# Mutating a minibinder against a Methanolobus tail protein

Target, a tail protein from Methanolobus sp. (possibly one domain): MAATSFFGDTLDVVYKIGAVLLTVGILKGVEIRAEWEHIELHGQETVFMEDVARRKVRVSVKAKFAKFHPNVFGKILGTETADTDIDGAAKVGYTRATITDSNVEPLFTLQGTLVGKNLETYIGKVTNVYWENAPFLAPEGEYPTPDLSGYGDKMYLEYKTV

Starting binder, 64 residues: SKSEKEYKAMSLKELEREHDRIFKEYLDTERDIFYNGPTERNIRLKKRYRDDMDIMTPIIIARN

Modelled complex:
Amino acid sequence: MAATSFFGDTLDVVYKIGAVLLTVGILKGVEIRAEWEHIELHGQETVFMEDVARRKVRVSVKAKFAKFHPNVFGKILGTETADTDIDGAAKVGYTRATITDSNVEPLFTLQGTLVGKNLETYIGKVTNVYWENAPFLAPEGEYPTPDLSGYGDKMYLEYKTV
Amino acid sequence: SKSEKEYKAMSLKELEREHDRIFKEYLDTERDIFYNGPTERNIRLKKRYRDDMDIMTPIIIARN
């Protein structure tokens, strides 16, 4: 299995809400690992392997710190509903975010400056990222930030050519 | 840039349009820093645009 790693001090977390793409969070202390499998391609009329294809591309992301805008919590969980509190009264102006099963995960874009293993610098982007766990907001840093882990489908790298 | 009060006075459509404009300027500034190196001006612009977006984002989220 082929793999490579990139590191970033700070990445923006981007998500579409309404008609716009919003920077909804920040990741710090980021490690990104792009992995893929090689598959040998054979024609029925060829004795030798002529091509190698890349498949099962997976981009894994780990961040030491994650911070999201407070109002995005339900979007991360994918479980926002109108509030019906446990006291039996409707609460005007409240939204409930529930941790439960979901049919569709919200997908995020990560973007920022990355450094490769040979110290080359890139503007990097990882698309269609979903999280294994949701970060909680820590008031004034009260919670230890658990490592946030996620996966995306594609990674883009932009580099200076001169 | 505008204060939180000024942003809250905008309609959602106006606020989304302004955020989209600022986001594009922010990305252009990131590219400027990358290709031409950091300067006092482009570092200041990056911070200004980020601060503006940080004010607008929770307002836009709350209205959607």

The site was largely β-strand, contacted by the binder's second and third helices. It combined hydrophobic target residues (Val14, Val20, Leu22, Ile123) with polar ones (Thr23, His69) and two acids (Asp12, Glu158).

All structures and effects here were computed from predicted interfaces, not measured. Each variant was built on and compared with the baseline, the best design so far.

## Variant 1: Y26F/E30R/F34T

For predicted binding, Y26F/E30R/F34T was strongly detrimental. Binder Tyr26 had hydrogen-bonded to target Asp12, which phenylalanine cannot do, and Phe34 had covered target Thr121, Tyr122 and Ile123. Glu30 had no steady partner. The variant could not be placed reliably, leaving the cause unclear.

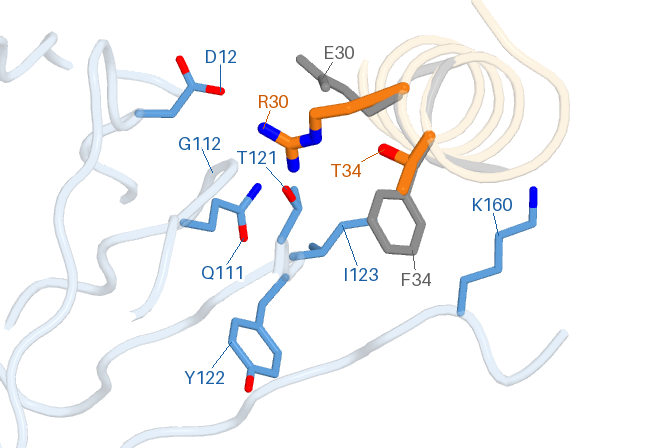
F34T and E30R, laid onto the earlier pose near target Asp12 and Ile123, with old side chains gray, new ones orange and target residues blue. The close-ups each come from a single predicted structure, whose polar contacts are dashed; the description keeps to bonds found in a majority of the models.

## Variant 2: E16K/R50I/A62K

The model's output for E16K/R50I/A62K was severely impaired binding, with no dependable pose. Binder Glu16 had hydrogen-bonded to the backbone of target Ala19, and Arg50 had formed a salt bridge with target Asp12. Reversing one charge and removing the other plausibly broke both links. Ala62 had only grazed target Asn71.

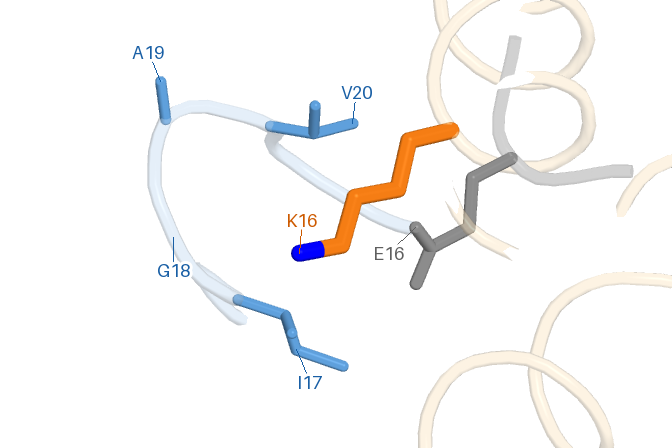
E16K beside target Ala19 and Val20.

## Variant 3: E16I/R50S/D54E

E16I/R50S/D54E was worth a look, because it sharply weakened predicted binding. Isoleucine has no hydrogen-bonding side chain for target Ala19, serine cannot replace the salt bridge, and D54E lengthened a residue resting on target His69. The pose was uncertain.

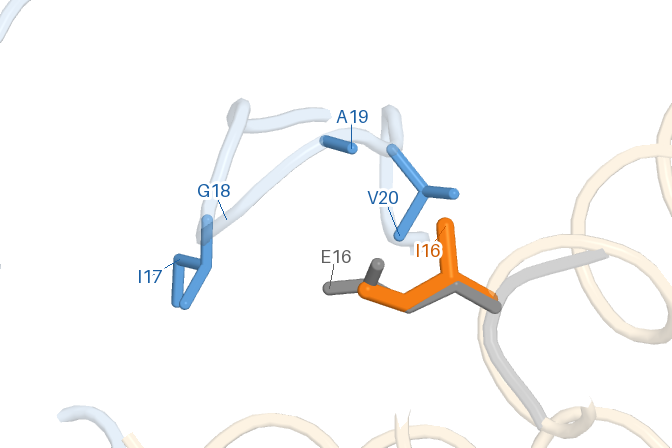
E16I, laid onto the earlier pose near target Ala19 and Val20.

## Variant 4: F23L/R50G/I60L

F23L/R50G/I60L was predicted to be very harmful to binding, and gave no trustworthy complex. Binder Phe23 had rested on target Val14 and Thr23, and Ile60 on Leu22. Both leucines stayed hydrophobic but altered the shape, while glycine removed the Arg50 salt bridge and tends to destabilize helices.

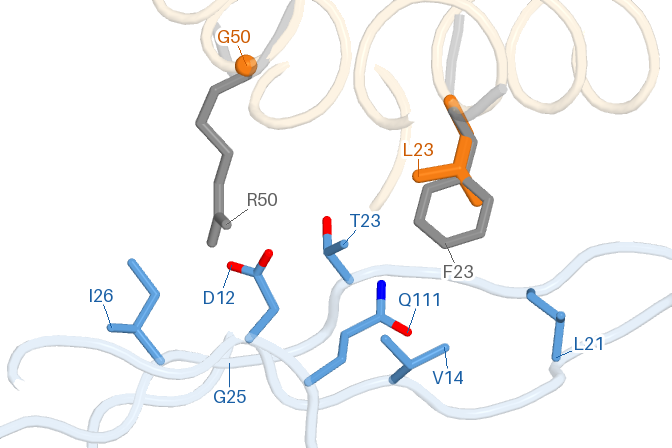
F23L and R50G, laid onto the earlier pose near target Asp12, Val14 and Thr23.

## Variant 5: E16D/Y26F/F34L

For E16D/Y26F/F34L, the model returned much poorer binding and no settled pose. Aspartate kept binder Glu16's charge but perhaps fell short of target Ala19. The other mutations removed the hydroxyl facing target Asp12 and the ring against Ile123.

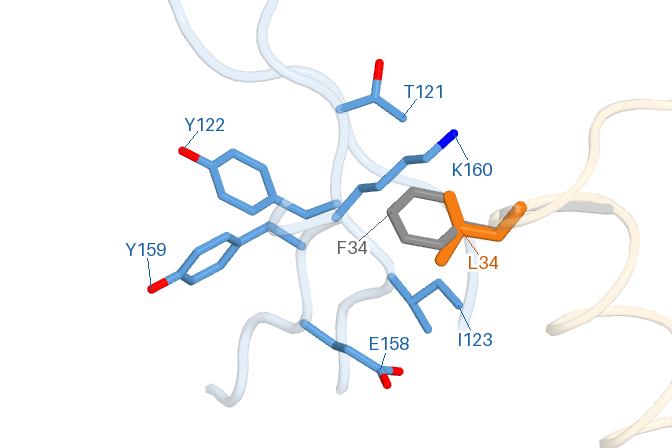
F34L, laid onto the earlier pose near target Thr121, Tyr122 and Ile123.

## Variant 6: L27I/T57P

L27I/T57P deserved a look, as it reduced predicted binding. Binder Leu27 had only brushed target Gln111, whereas Thr57 had sat against Leu22 and His69. Proline may have distorted the third helix, though no reliable pose emerged to show it.

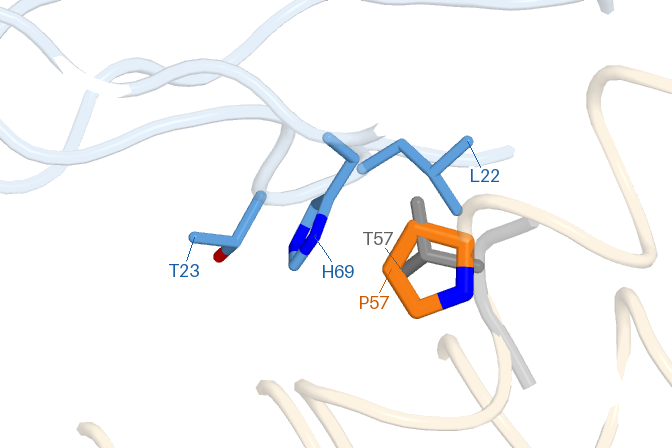
T57P near target Leu22 and His69.

## Variant 7: Y35E/M53L/T57V

In the prediction, Y35E/M53L/T57V was detrimental to binding. Binder Tyr35 had hydrogen-bonded to target Glu158 and leaned on Lys160; glutamate held neither, possibly repelled by Glu158. Leu53 lost methionine's contact with target Thr23, and Phe23 slipped off target Val14. Val57, similar in shape to threonine, still met target Leu22 and His69.

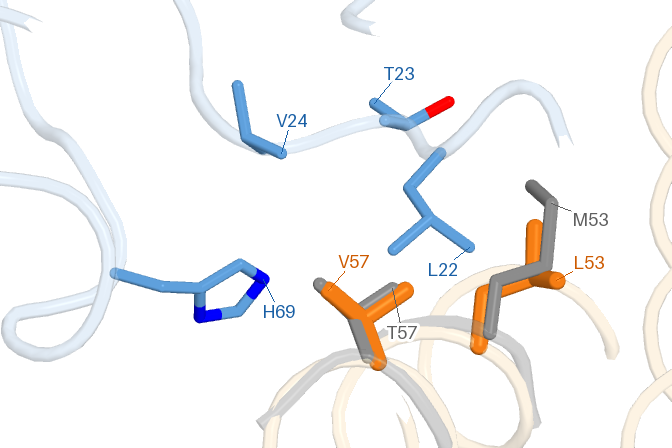
T57V and M53L near target Leu22, Thr23 and His69.

## Variant 8: F34T/M53Q

The computed result for F34T/M53Q was improved binding. Binder Thr34 gave up target Tyr122 but kept Thr121 and Ile123, and hydrogen-bonded to Thr113. Gln53 replaced methionine's packing on target Thr23 with a hydrogen bond. Binder Glu30 also engaged target Thr113 and Ile123, and Tyr35 bonded to Glu158's backbone. Polar partners seemed to suit these target threonines, and both mutations entered the baseline.

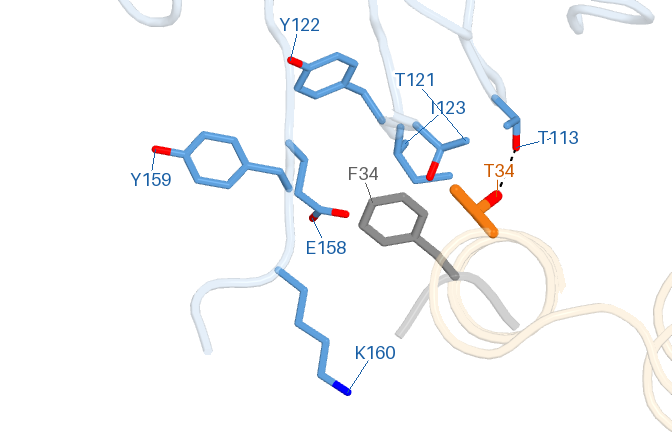
F34T near target Thr113, Thr121 and Ile123.

## Variant 9: R50F/T57V

R50F/T57V merited attention, because predicted binding fell steeply. Phenylalanine could not replace binder Arg50's salt bridge to target Asp12, and valine lacked the hydroxyl of Thr57, which now hydrogen-bonded to target Thr23's backbone. No credible pose remained.

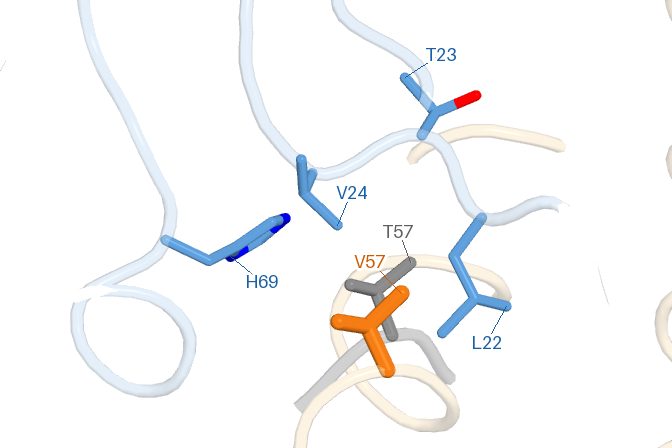
T57V near target Thr23 and His69.

## Variant 10: E16D/E30Y

For modelled binding, E16D/E30Y was highly unfavorable. It shortened binder Glu16, which lay on target Val20, and put a bulky ring where Glu30 had hydrogen-bonded to target Thr113's side chain and backbone. With the placement unresolved, either could have been responsible.

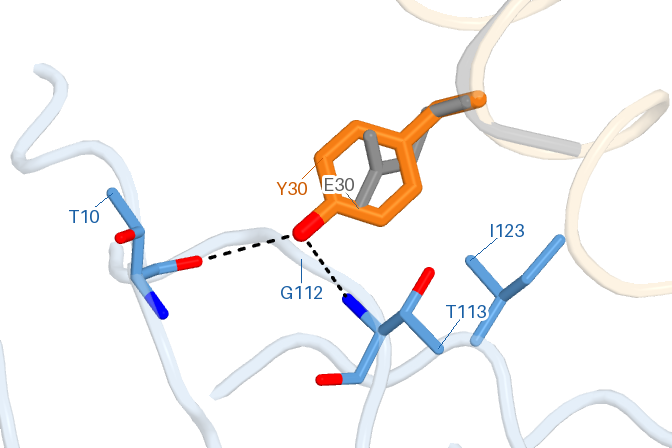
E30Y near target Thr113 and Ile123.

## Variant 11: L27Y/E30R/I60R

The model gave L27Y/E30R/I60R far weaker binding and no convincing pose. Binder Leu27, which skimmed target Gln111 and Ile123, became larger, and Glu30 reversed its charge beside target Thr113. Replacing Ile60 put a charge next to target Leu22, probably a poor match.

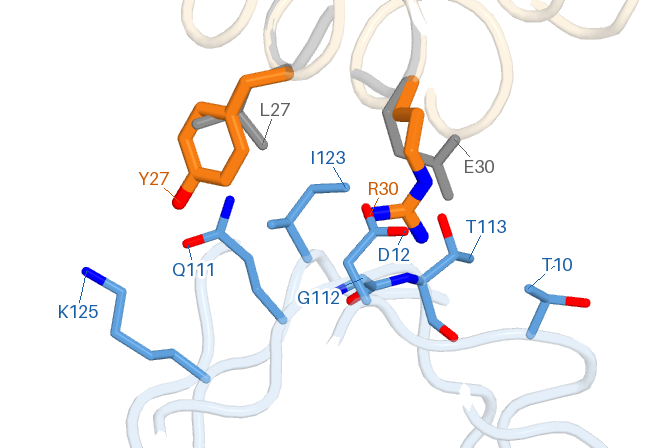
E30R and L27Y, laid onto the earlier pose near target Gln111, Thr113 and Ile123.

## Variant 12: K8R/H19Y/E30R

K8R/H19Y/E30R was worth examining, because it strengthened predicted binding. Binder Tyr19 kept histidine's packing on target Leu22 and added a hydrogen bond to Thr23's backbone. Arg30 hydrogen-bonded to target Thr113 and Thr10's backbone, so it was tolerated in this combination. Position 8, in the first helix, had no steady contact either way.

Binder Glu16 regained its bond to target Ala19, while Tyr26 lost its hold on target Asp12 and Gln53 its bond to Thr23. All three mutations were carried forward.

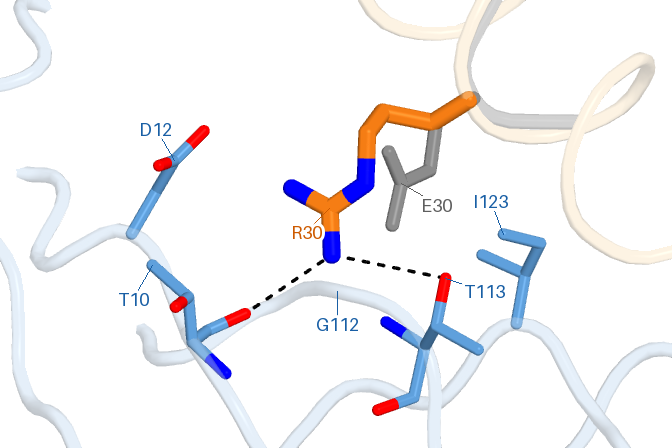
E30R near target Thr10, Asp12 and Thr113.

## Variant 13: E16S/D20E/R30F

E16S/D20E/R30F was markedly detrimental to predicted binding. Binder Ser16 lost target Ala19 and hardly reached Val20, while Glu20 lost aspartate's faint contact with Val20. Phe30 lay on target Gly112 and Thr113 without arginine's hydrogen bonds. Binder Tyr26 recovered target Asp12, but Tyr35 lost its bonds to Glu158, suggesting that the lost polar contacts outweighed the gains.

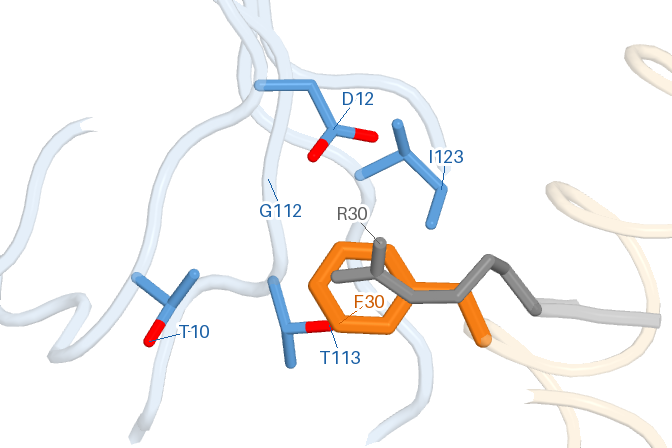
R30F near target Gly112 and Thr113.

## Variant 14: Y19L/N36P

The output for Y19L/N36P was a large predicted loss of binding, without a reliable complex. Leucine could not make binder Tyr19's hydrogen bond to target Thr23. Asn36 had scarcely met target Lys160, but proline may have disturbed the helix beside Tyr35.

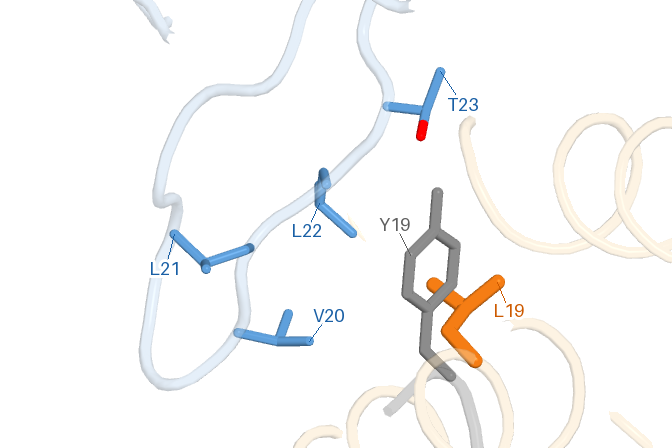
Y19L, laid onto the earlier pose near target Leu22 and Thr23.

## Variant 15: Y26F/E40D/I55L

Y26F/E40D/I55L repaid a look, because it improved predicted binding. Binder position 26 only grazed target Asp12 before and after, so its hydroxyl was apparently dispensable by now. Positions 40 and 55, in the third helix, had no steady contacts.

Binder Ile61 gained target Val72, Thr34 lost Thr121, and Arg30 dropped its hydrogen bonds to Thr10 and Thr113, sitting in a salt bridge with Asp12. These contacts did not clearly explain the gain. The variant became the baseline.

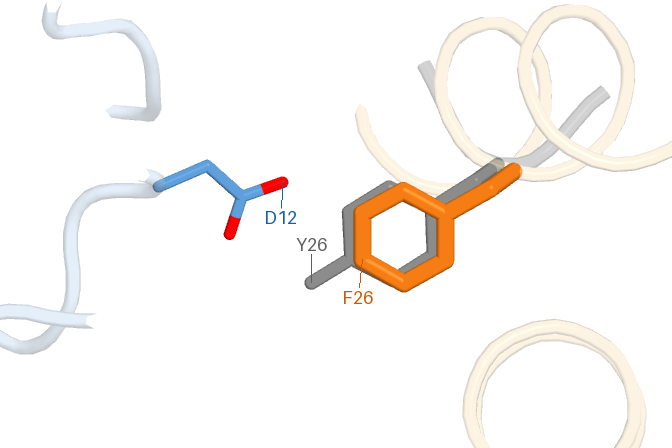
Y26F beside target Asp12.

## Variant 16: F23L/R30H/T57R

For computed binding, F23L/R30H/T57R was severely detrimental. The binder shifted, and none of the new residues held a steady contact. Leu23 lost target Val14, His30 lost Asp12 and Gly112, and Arg57, perhaps too large, lost Leu22 and His69. Binder Thr34 and Ile61 also came off target Thr113 and Val72, respectively.

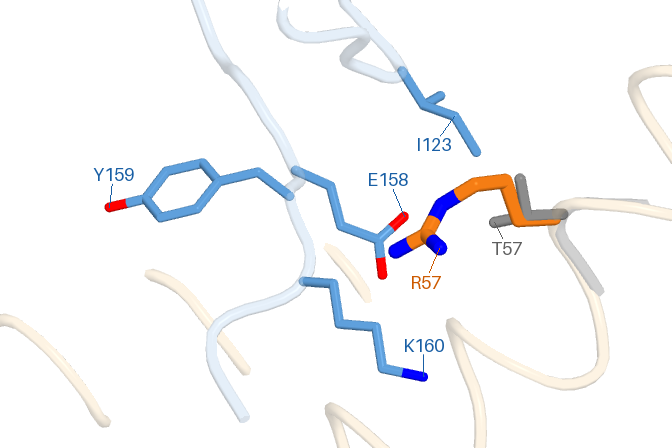
T57R, with the old binder laid onto the new pose, near target Ile123, Glu158 and Lys160.

## What the predictions favor

The best design was variant 15, carrying K8R/H19Y/Y26F/E30R/F34T/E40D/M53Q/I55L. Its interface was confidently modelled, and its predicted binding far exceeded the start's.

Final binder: SKSEKEYRAMSLKELEREYDRIFKEFLDTRRDITYNGPTDRNIRLKKRYRDDQDLMTPIIIARN

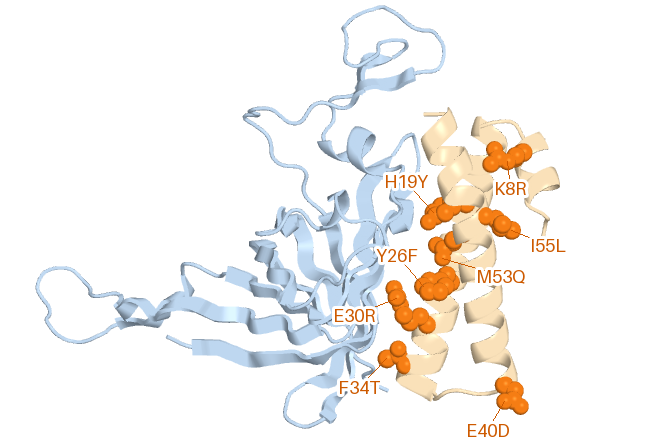
The final complex, with the target pale blue, the binder pale orange and side chains differing from the start as orange spheres.

The predictions favored positive charges facing the target's acids: binder Arg30 and Arg50 at Asp12, and Arg31 at Glu158. They also favored hydrogen-bonding side chains, with binder Glu16 at target Ala19, Tyr19 at Thr23, Thr34 at Thr113 and Tyr35 at Glu158. Nonpolar packing came from binder Phe23 on target Val14, compact Thr57 on Leu22 and His69, and Ile60 and Ile61 on Leu22.

Every variant replacing binder Glu16, Phe23, Arg50, Thr57 or Ile60 lost predicted binding, as did both with helical prolines, so those changes looked best avoided. No mutation was tried alone, however, and context mattered: the three that fared so poorly in variant 1 all ended up in the final design.